# Fitting a nanobody to a monooxygenase surface

A leucine on a helix of the target, an antibiotic biosynthesis monooxygenase from Pseudomonadota, meets the framework, CDR1 and CDR3 of a starting nanobody. All structures and outcomes here are computed, not measured.

Target sequence: MGALASMGATPRSATGWGKTMIVVQGWVHVHEGDREKLREAARVLVEETRKERGNLAYAFAEDFNDPGLFHIVERWADEEAVAAHMLSPAIAAFLPQLSALREVRLRIARYDTPEERVLMEL

Starting binder: DVQLQESGGGSVQAGGSLTLSCTASGLVSRLFAEGWYRQAPGKERELIATIYSDGYKFYKDSVQGRFIITRDNTGDNTKSTVTLQMNRLKPEDTAVYYCNTRTEDSSTLTWGQGTRVTVSS

The predicted pose of the binder on its target:
Amino acid sequence: MGALASMGATPRSATGWGKTMIVVQGWVHVHEGDREKLREAARVLVEETRKERGNLAYAFAEDFNDPGLFHIVERWADEEAVAAHMLSPAIAAFLPQLSALREVRLRIARYDTPEERVLMEL
Amino acid sequence: DVQLQESGGGSVQAGGSLTLSCTASGLVSRLFAEGWYRQAPGKERELIATIYSDGYKFYKDSVQGRFIITRDNTGDNTKSTVTLQMNRLKPEDTAVYYCNTRTEDSSTLTWGQGTRVTVSS
Repeated sequence: MGALASMGATPRSATGWGKTMIVVQGWVHVHEGDREKLREAARVLVEETRKERGNLAYAFAEDFNDPGLFHIVERWADEEAVAAHMLSPAIAAFLPQLSALREVRLRIARYDTPEERVLMEL
Repeated sequence: DVQLQESGGGSVQAGGSLTLSCTASGLVSRLFAEGWYRQAPGKERELIATIYSDGYKFYKDSVQGRFIITRDNTGDNTKSTVTLQMNRLKPEDTAVYYCNTRTEDSSTLTWGQGTRVTVSS
């Protein structure tokens, strides 16, 4: 049972549940020498993904203490947006670039939440 | 390039069933989602069903409970067949149906000709 199976645990997609905000969190690790290539590919992916219907946030962030580790944070308004993103041109362009890098490891997980609760805002 | 072949469309009376198939040949990544879109006359193309790499499925409300998406991959990642079993069809399901399937060597998303489904009352 992988991370996408967790995303699919909702018993009813749109009839018995109100839509939940979907948070995706993960990481990708590549060989340190391929950081710039991943940075460039990720920048394009992020730019295009932020234009998609239902994307509320999308970012890759480099870990300061582990060269080659990039954290991934996404927020989506609904299931349809996530489903369309997984089939998007931006993802299609990104994945071959990622697969060409050395020592790729990754884990992406989805969390369904009932609502955002802001803890601090300045 | 990737070859996409949609098939299974046709004409059927309301209440009937059809099975659509989409075969992609080439290297097929198991990390991608695969799905079906449709476009009715005068309307925008809409995503109606998706199957994720781990087998989780999404359905648009208008088809939930009537349509079933499934995927059958070979063990060598050279072919992917995605089917859409459409049951209890309604005249409003009349549309051209398109699939979207990913392979490792595709850097762009392309749409095929689709397969036409006509549901008569």

That leucine is Leu87. Numbering runs sequentially along each chain, not by an antibody scheme. Each variant is made from the parent sequence, the best design so far, and every mutation is in the binder.

## 1. R102V

Is R102V a help, a hindrance or neither for binding?

Prediction: A large help. In CDR3, Arg102 hydrogen-bonds to the backbone of target Leu87 and rests against Ala92. Valine gives up that bond but packs against both residues, and binder Thr50 also reaches Leu87. A compact nonpolar side chain probably suits this greasy patch better than a long, charged one. R102V is carried forward.

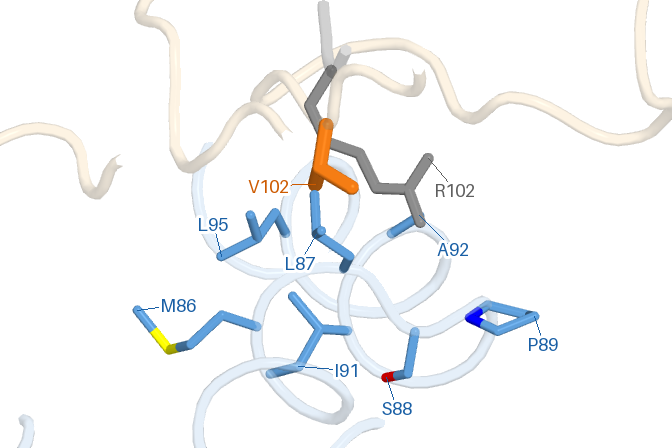
R102V, with the old side chain gray, the new one orange and target residues, including Leu87 and Ala92, blue. Each close-up shows one of several predicted models, with close polar atoms joined by dashes; the text follows the consensus of the predictions, so the two can differ.

## 2. E34Y+S107E

Does E34Y+S107E make the nanobody bind better?

Prediction: No, modelled binding is far worse. Position 34 in CDR1 still only grazes target Leu87, while Glu107 in CDR3 brushes Pro96 as well as Ala92. Binder Ala33 and Thr50 lose their packing on Leu87, and binder Tyr52 on target Ala83. Neither mutation can be blamed alone.

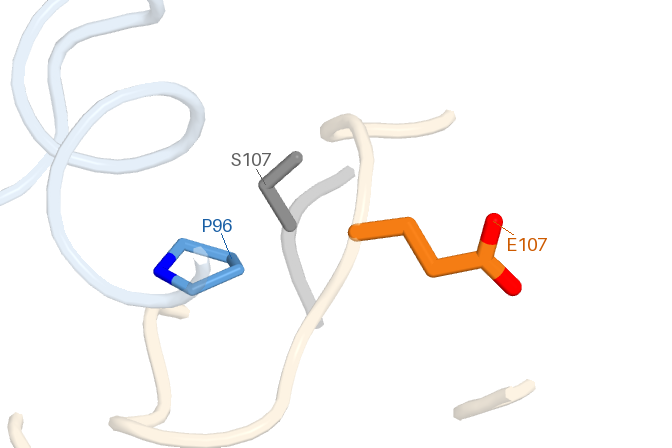
S107E near target Pro96, with the old binder laid onto the new pose.

## 3. S106G

Does the S106G variant outperform the parent sequence?

Prediction: No, they perform alike. Ser106 in CDR3 skims target Ala92 and Pro96, and glycine adds only a faint touch on Leu95. The serine side chain seems to contribute little, and the mutation is not kept.

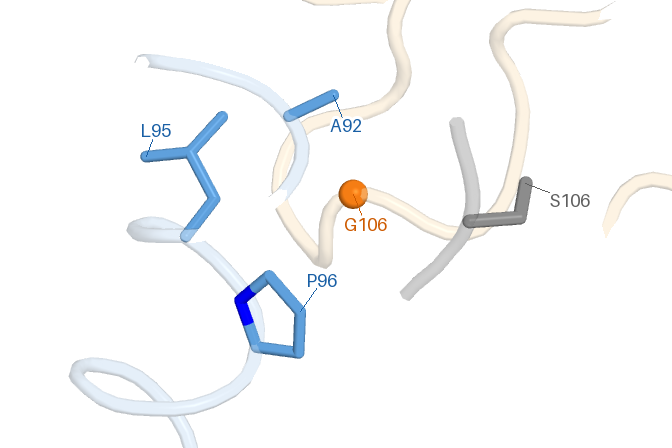
S106G near target Ala92, Leu95 and Pro96, with the old binder laid onto the new pose.

## 4. G35A

Does G35A improve complementarity at the interface?

Prediction: No, computed binding worsens sharply. Either residue at this CDR1 position only brushes target Leu87, but with alanine, binder Thr50 comes away from Leu87 and binder Leu47 from target Ala84. There may be no room for even a methyl group.

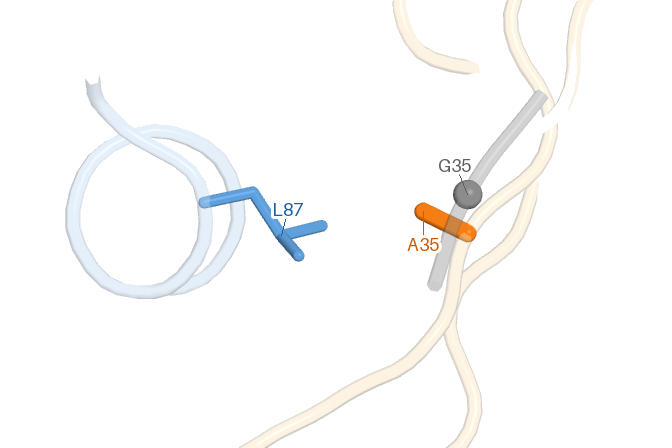
G35A beside target Leu87.

## 5. Y56W+S106K

If we introduce Y56W+S106K, should we expect improvement?

Prediction: No, expect a decline. Tyr56 in CDR2 lies against target Glu79, whereas the bulkier tryptophan merely grazes Glu79 and Arg110. Binder Lys106 keeps a light touch on target Pro96 but leaves Ala92. The lost Glu79 packing is a plausible cause, though the two mutations are not separated.

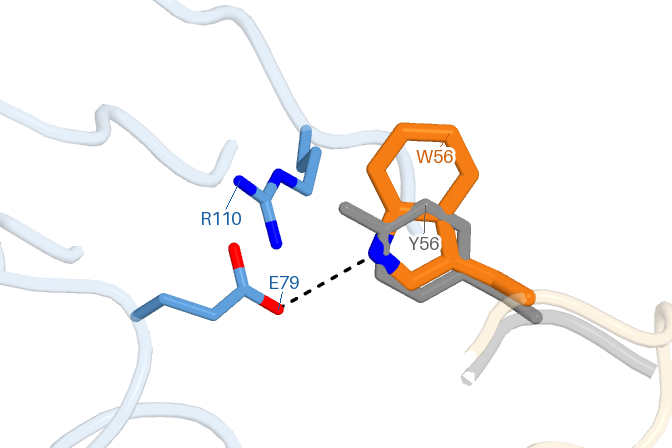
Y56W beside target Glu79 and Arg110.

## 6. F58M

What is the verdict on F58M: help, hindrance or neither?

Prediction: A large hindrance. The ring of Phe58 in CDR2 spans target Glu79, Glu80 and Ala83, while methionine misses Glu80. Binder Tyr52 and Tyr56 lose their packing on Ala83 and Glu79, although binder Leu47 gains Leu87. A flat, rigid ring may brace its aromatic neighbours as a flexible chain cannot.

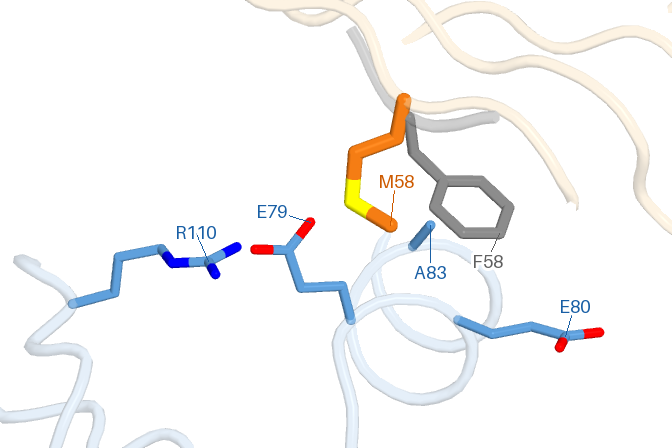
F58M beside target Glu79, Glu80 and Ala83.

## 7. L109P

Does L109P make the nanobody bind better?

Prediction: Yes, modelled binding goes up. In the parent sequence, Leu109 of CDR3 has no stable contact. Proline settles against target Pro89 and Ala92, and binder Ser107 gains a backbone-to-backbone hydrogen bond with target Ala93. The ring probably stiffens the loop while supplying nonpolar surface. L109P is carried forward.

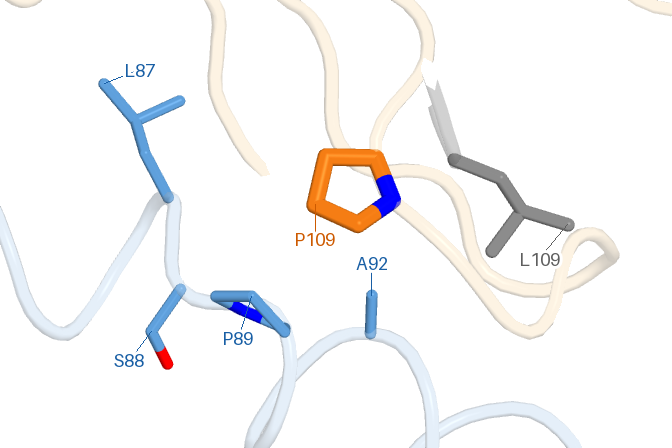
L109P near target Pro89 and Ala92, with the old binder laid onto the new pose.

## 8. T50I

Does the T50I variant outperform the parent sequence?

Prediction: No, it underperforms by far. Thr50 in CDR2 sits against target Leu87, and isoleucine adds Ala83. Binder Phe32 and Asp54 also pick up residues near the target's N-terminus. However, binder Ala33, Tyr52 and Tyr56 lose target Met86, Ala83 and Glu79, respectively, suggesting that the larger side chain displaces its neighbours.

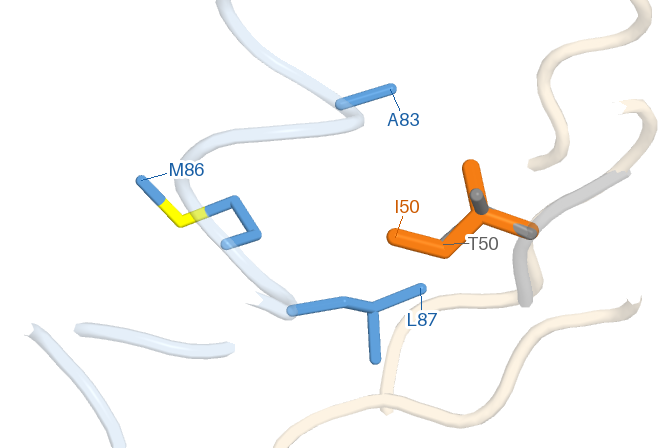
T50I near target Ala83, Met86 and Leu87, with the old binder laid onto the new pose.

## 9. F58L

Does F58L improve the fit to the target?

Prediction: No, computed binding worsens greatly. Phe58 covers target Glu79, Glu80 and Ala83, but the leucine variant cannot be placed reliably, so its contacts are unknown. Together with F58M, this suggests that hydrophobicity cannot replace the ring's shape.

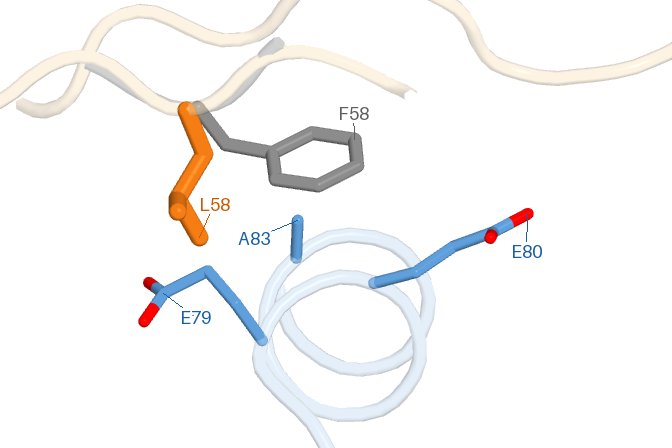
F58L laid onto the earlier pose, near target Glu79, Glu80 and Ala83.

## 10. S106E+S107G

Should we expect S106E+S107G to improve the binder?

Prediction: Yes, improvement is expected. In CDR3, Glu106 grazes only target Pro96, where serine also brushes Ala92. Gly107 loses the backbone hydrogen bond to target Ala93 and lightly touches Ala92, Ala93 and Pro96. These contacts do not explain the gain, and neither mutation earns the credit alone. Both are carried forward.

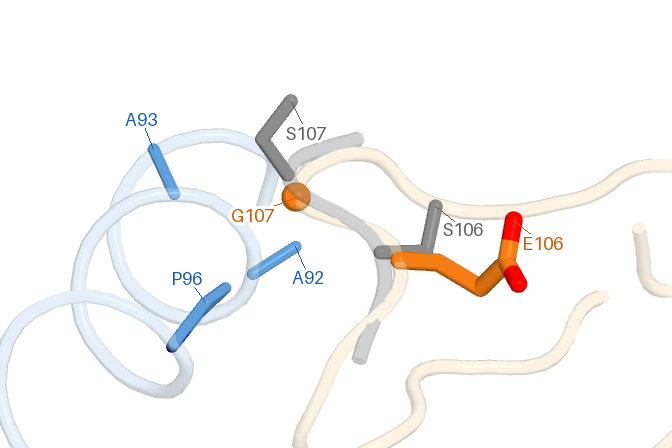
S106E+S107G near target Ala92, Ala93 and Pro96.

## 11. Y56F+T103I

Is Y56F+T103I a help, a hindrance or neither?

Prediction: A hindrance. Phe56 still packs against target Glu79 without the hydroxyl, while position 103 in CDR3 loses its faint contact with target Leu95. Binder Leu47 gains Leu87 and binder Tyr52 bonds to the Ala83 backbone, but binder Pro109 leaves target Pro89 and Ala92. That loss may be the cost, whichever mutation causes it.

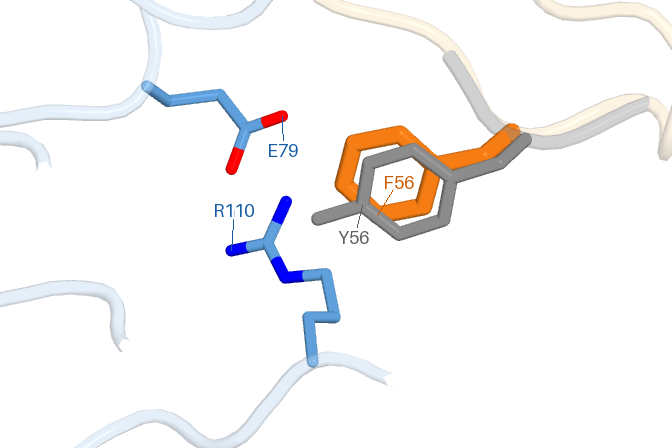
Y56F beside target Glu79 and Arg110.

## 12. E104F

Does E104F make the nanobody bind better?

Prediction: No, it is expected to bind worse. Glu104 in CDR3 skims target Leu95, Pro96 and Ser99. Phenylalanine presses against Leu95 and makes a backbone hydrogen bond to Ser99, and binder Leu47 gains Leu87. Yet binder Pro109 loses target Pro89 and Ala92, so anchoring one part of the loop seems to unseat another.

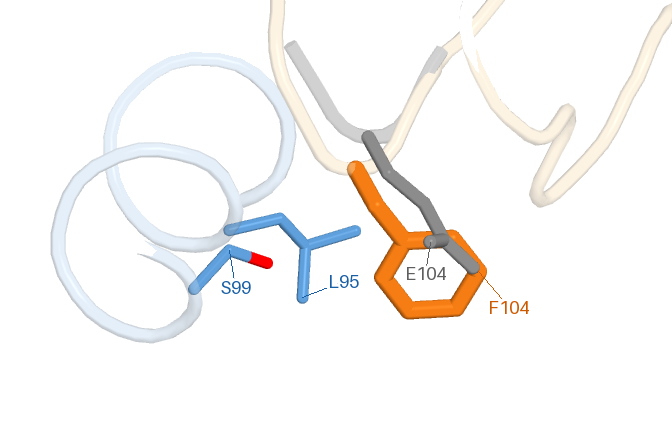
E104F beside target Leu95 and Ser99.

## 13. E104F+D105S

Does the E104F+D105S variant outperform the parent sequence?

Prediction: No, it underperforms. Phe104 again engages target Leu95 and Ser99, and binder Pro109 again loses its packing. Ser105, like aspartate, only brushes target Pro96. The result resembles E104F alone, which points to phenylalanine as the cause.

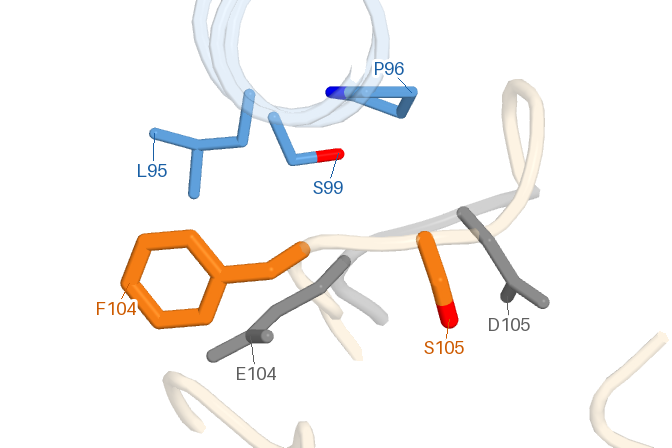
E104F+D105S near target Leu95, Pro96 and Ser99.

## 14. V102W

Does V102W improve complementarity at the interface?

Prediction: No, modelled binding is far worse. Tryptophan keeps valine's contacts with target Leu87 and Ala92 and adds Ser88, but the pose shifts. Binder Tyr52 gains a hydrogen bond to the Ala83 backbone, while binder Thr50 and Pro109 lose their packing. The indole is probably too large for this spot.

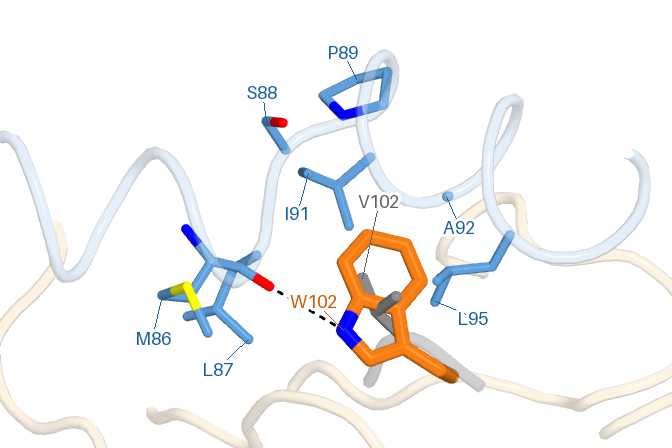
V102W among target residues including Leu87, Ser88 and Ala92.

## 15. E34M

If we introduce E34M, should we expect improvement?

Prediction: No, expect a decline. Methionine grazes target Leu87 just as glutamate does, and binder Leu47 gains packing on that same residue. The contacts leave the decline unexplained.

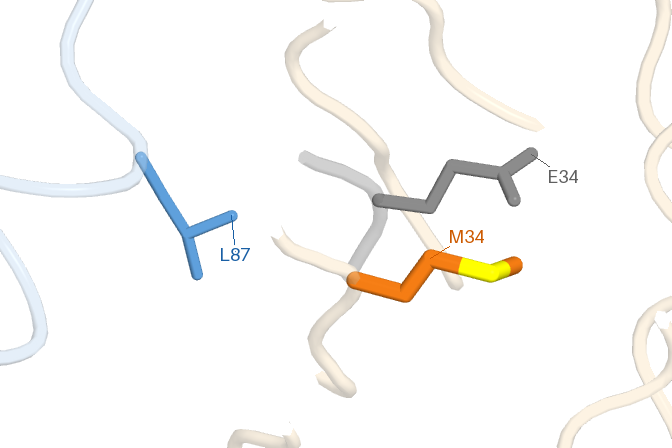
E34M beside target Leu87.

## 16. T50Y+Y56L

What is the verdict on T50Y+Y56L: help, hindrance or neither?

Prediction: A large hindrance. Thr50 and Tyr56 rest against target Leu87 and Glu79, respectively, but the variant has no trustworthy pose for comparison. Crowding at position 50, loss of the ring at 56, or both could be responsible.

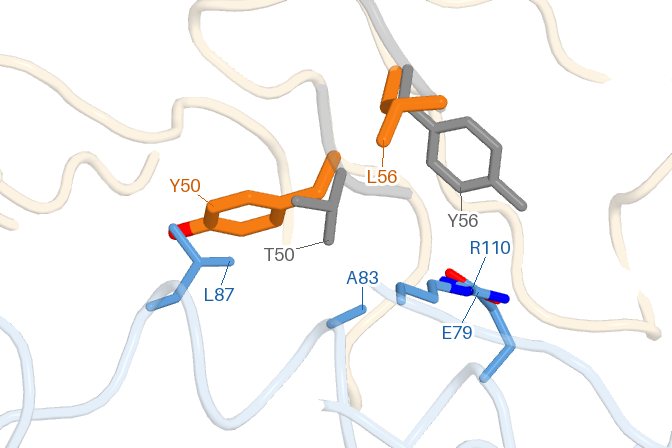
T50Y+Y56L laid onto the earlier pose, near target Glu79, Ala83 and Leu87.

## 17. D105S

Does D105S alone make the nanobody bind better?

Prediction: No, computed binding stays about the same. Both residues only skim target Pro96, so the charge here appears unimportant. This also supports E104F as the cause of the decline in variant 13. The parent sequence stays.

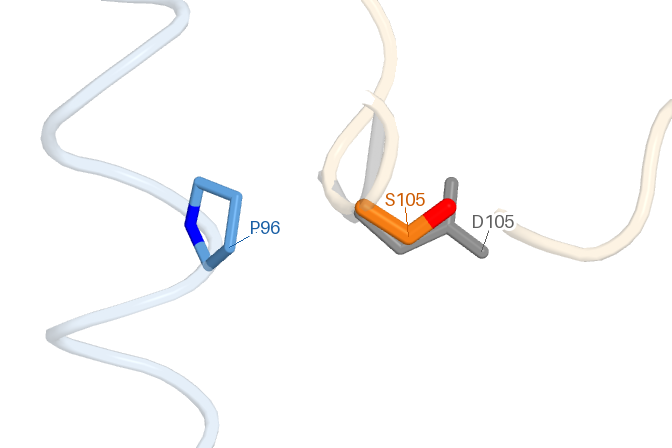
D105S beside target Pro96.

## 18. S53G

Does the S53G variant outperform the parent sequence?

Prediction: No, they perform alike. Neither residue at this CDR2 position keeps a steady contact with the target. Binder Leu47 gains target Leu87 to no evident benefit, and the mutation is not kept.

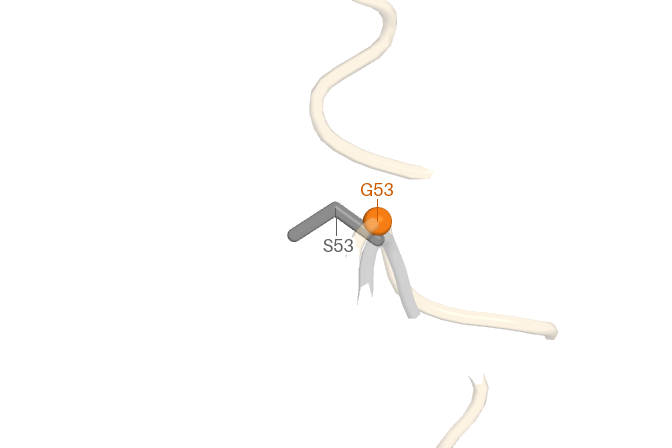
S53G, with no target residue close enough to be drawn.

## What this target wants from a binder

The best design is variant 10, carrying R102V+S106E+S107G+L109P. It has a confidently modelled interface and is predicted to bind far better than the start.

Final binder: DVQLQESGGGSVQAGGSLTLSCTASGLVSRLFAEGWYRQAPGKERELIATIYSDGYKFYKDSVQGRFIITRDNTGDNTKSTVTLQMNRLKPEDTAVYYCNTVTEDEGTPTWGQGTRVTVSS

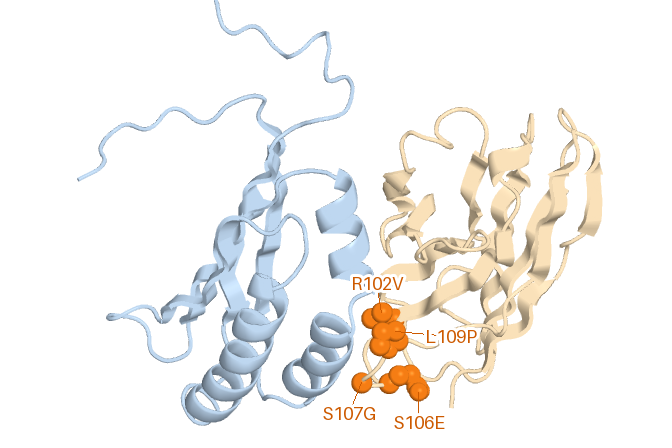
The final complex, with the target pale blue, the binder pale orange and side chains that differ from the start as orange spheres.

The predictions favor a snug, largely nonpolar cradle for target Leu87, formed by binder Ala33, Tyr37, Thr50 and Val102. They prefer compact residues nearby: glycine at 35, threonine at 50 and valine at 102.

On one side, they favor keeping binder Tyr52, Tyr56 and especially Phe58 across the target helix bearing Glu79, Ala83 and Met86. In the framework, Leu47 covers target Ala83 and Ala84, and Lys60 forms a salt bridge with target Glu80. On the other side, binder Phe32 meets target Met86, Ile91 and Leu95, and a proline at binder position 109 fits target Pro89 and Ala92. Binder Glu106 and Gly107 are favored as a pair, while positions 53 and 105 tolerate the smaller residues tried.

The predictions disfavor added bulk around target Leu87, aliphatic replacements for binder Phe58, methionine in place of binder Glu34, and new contacts that come at the expense of existing CDR2 or Pro109 packing.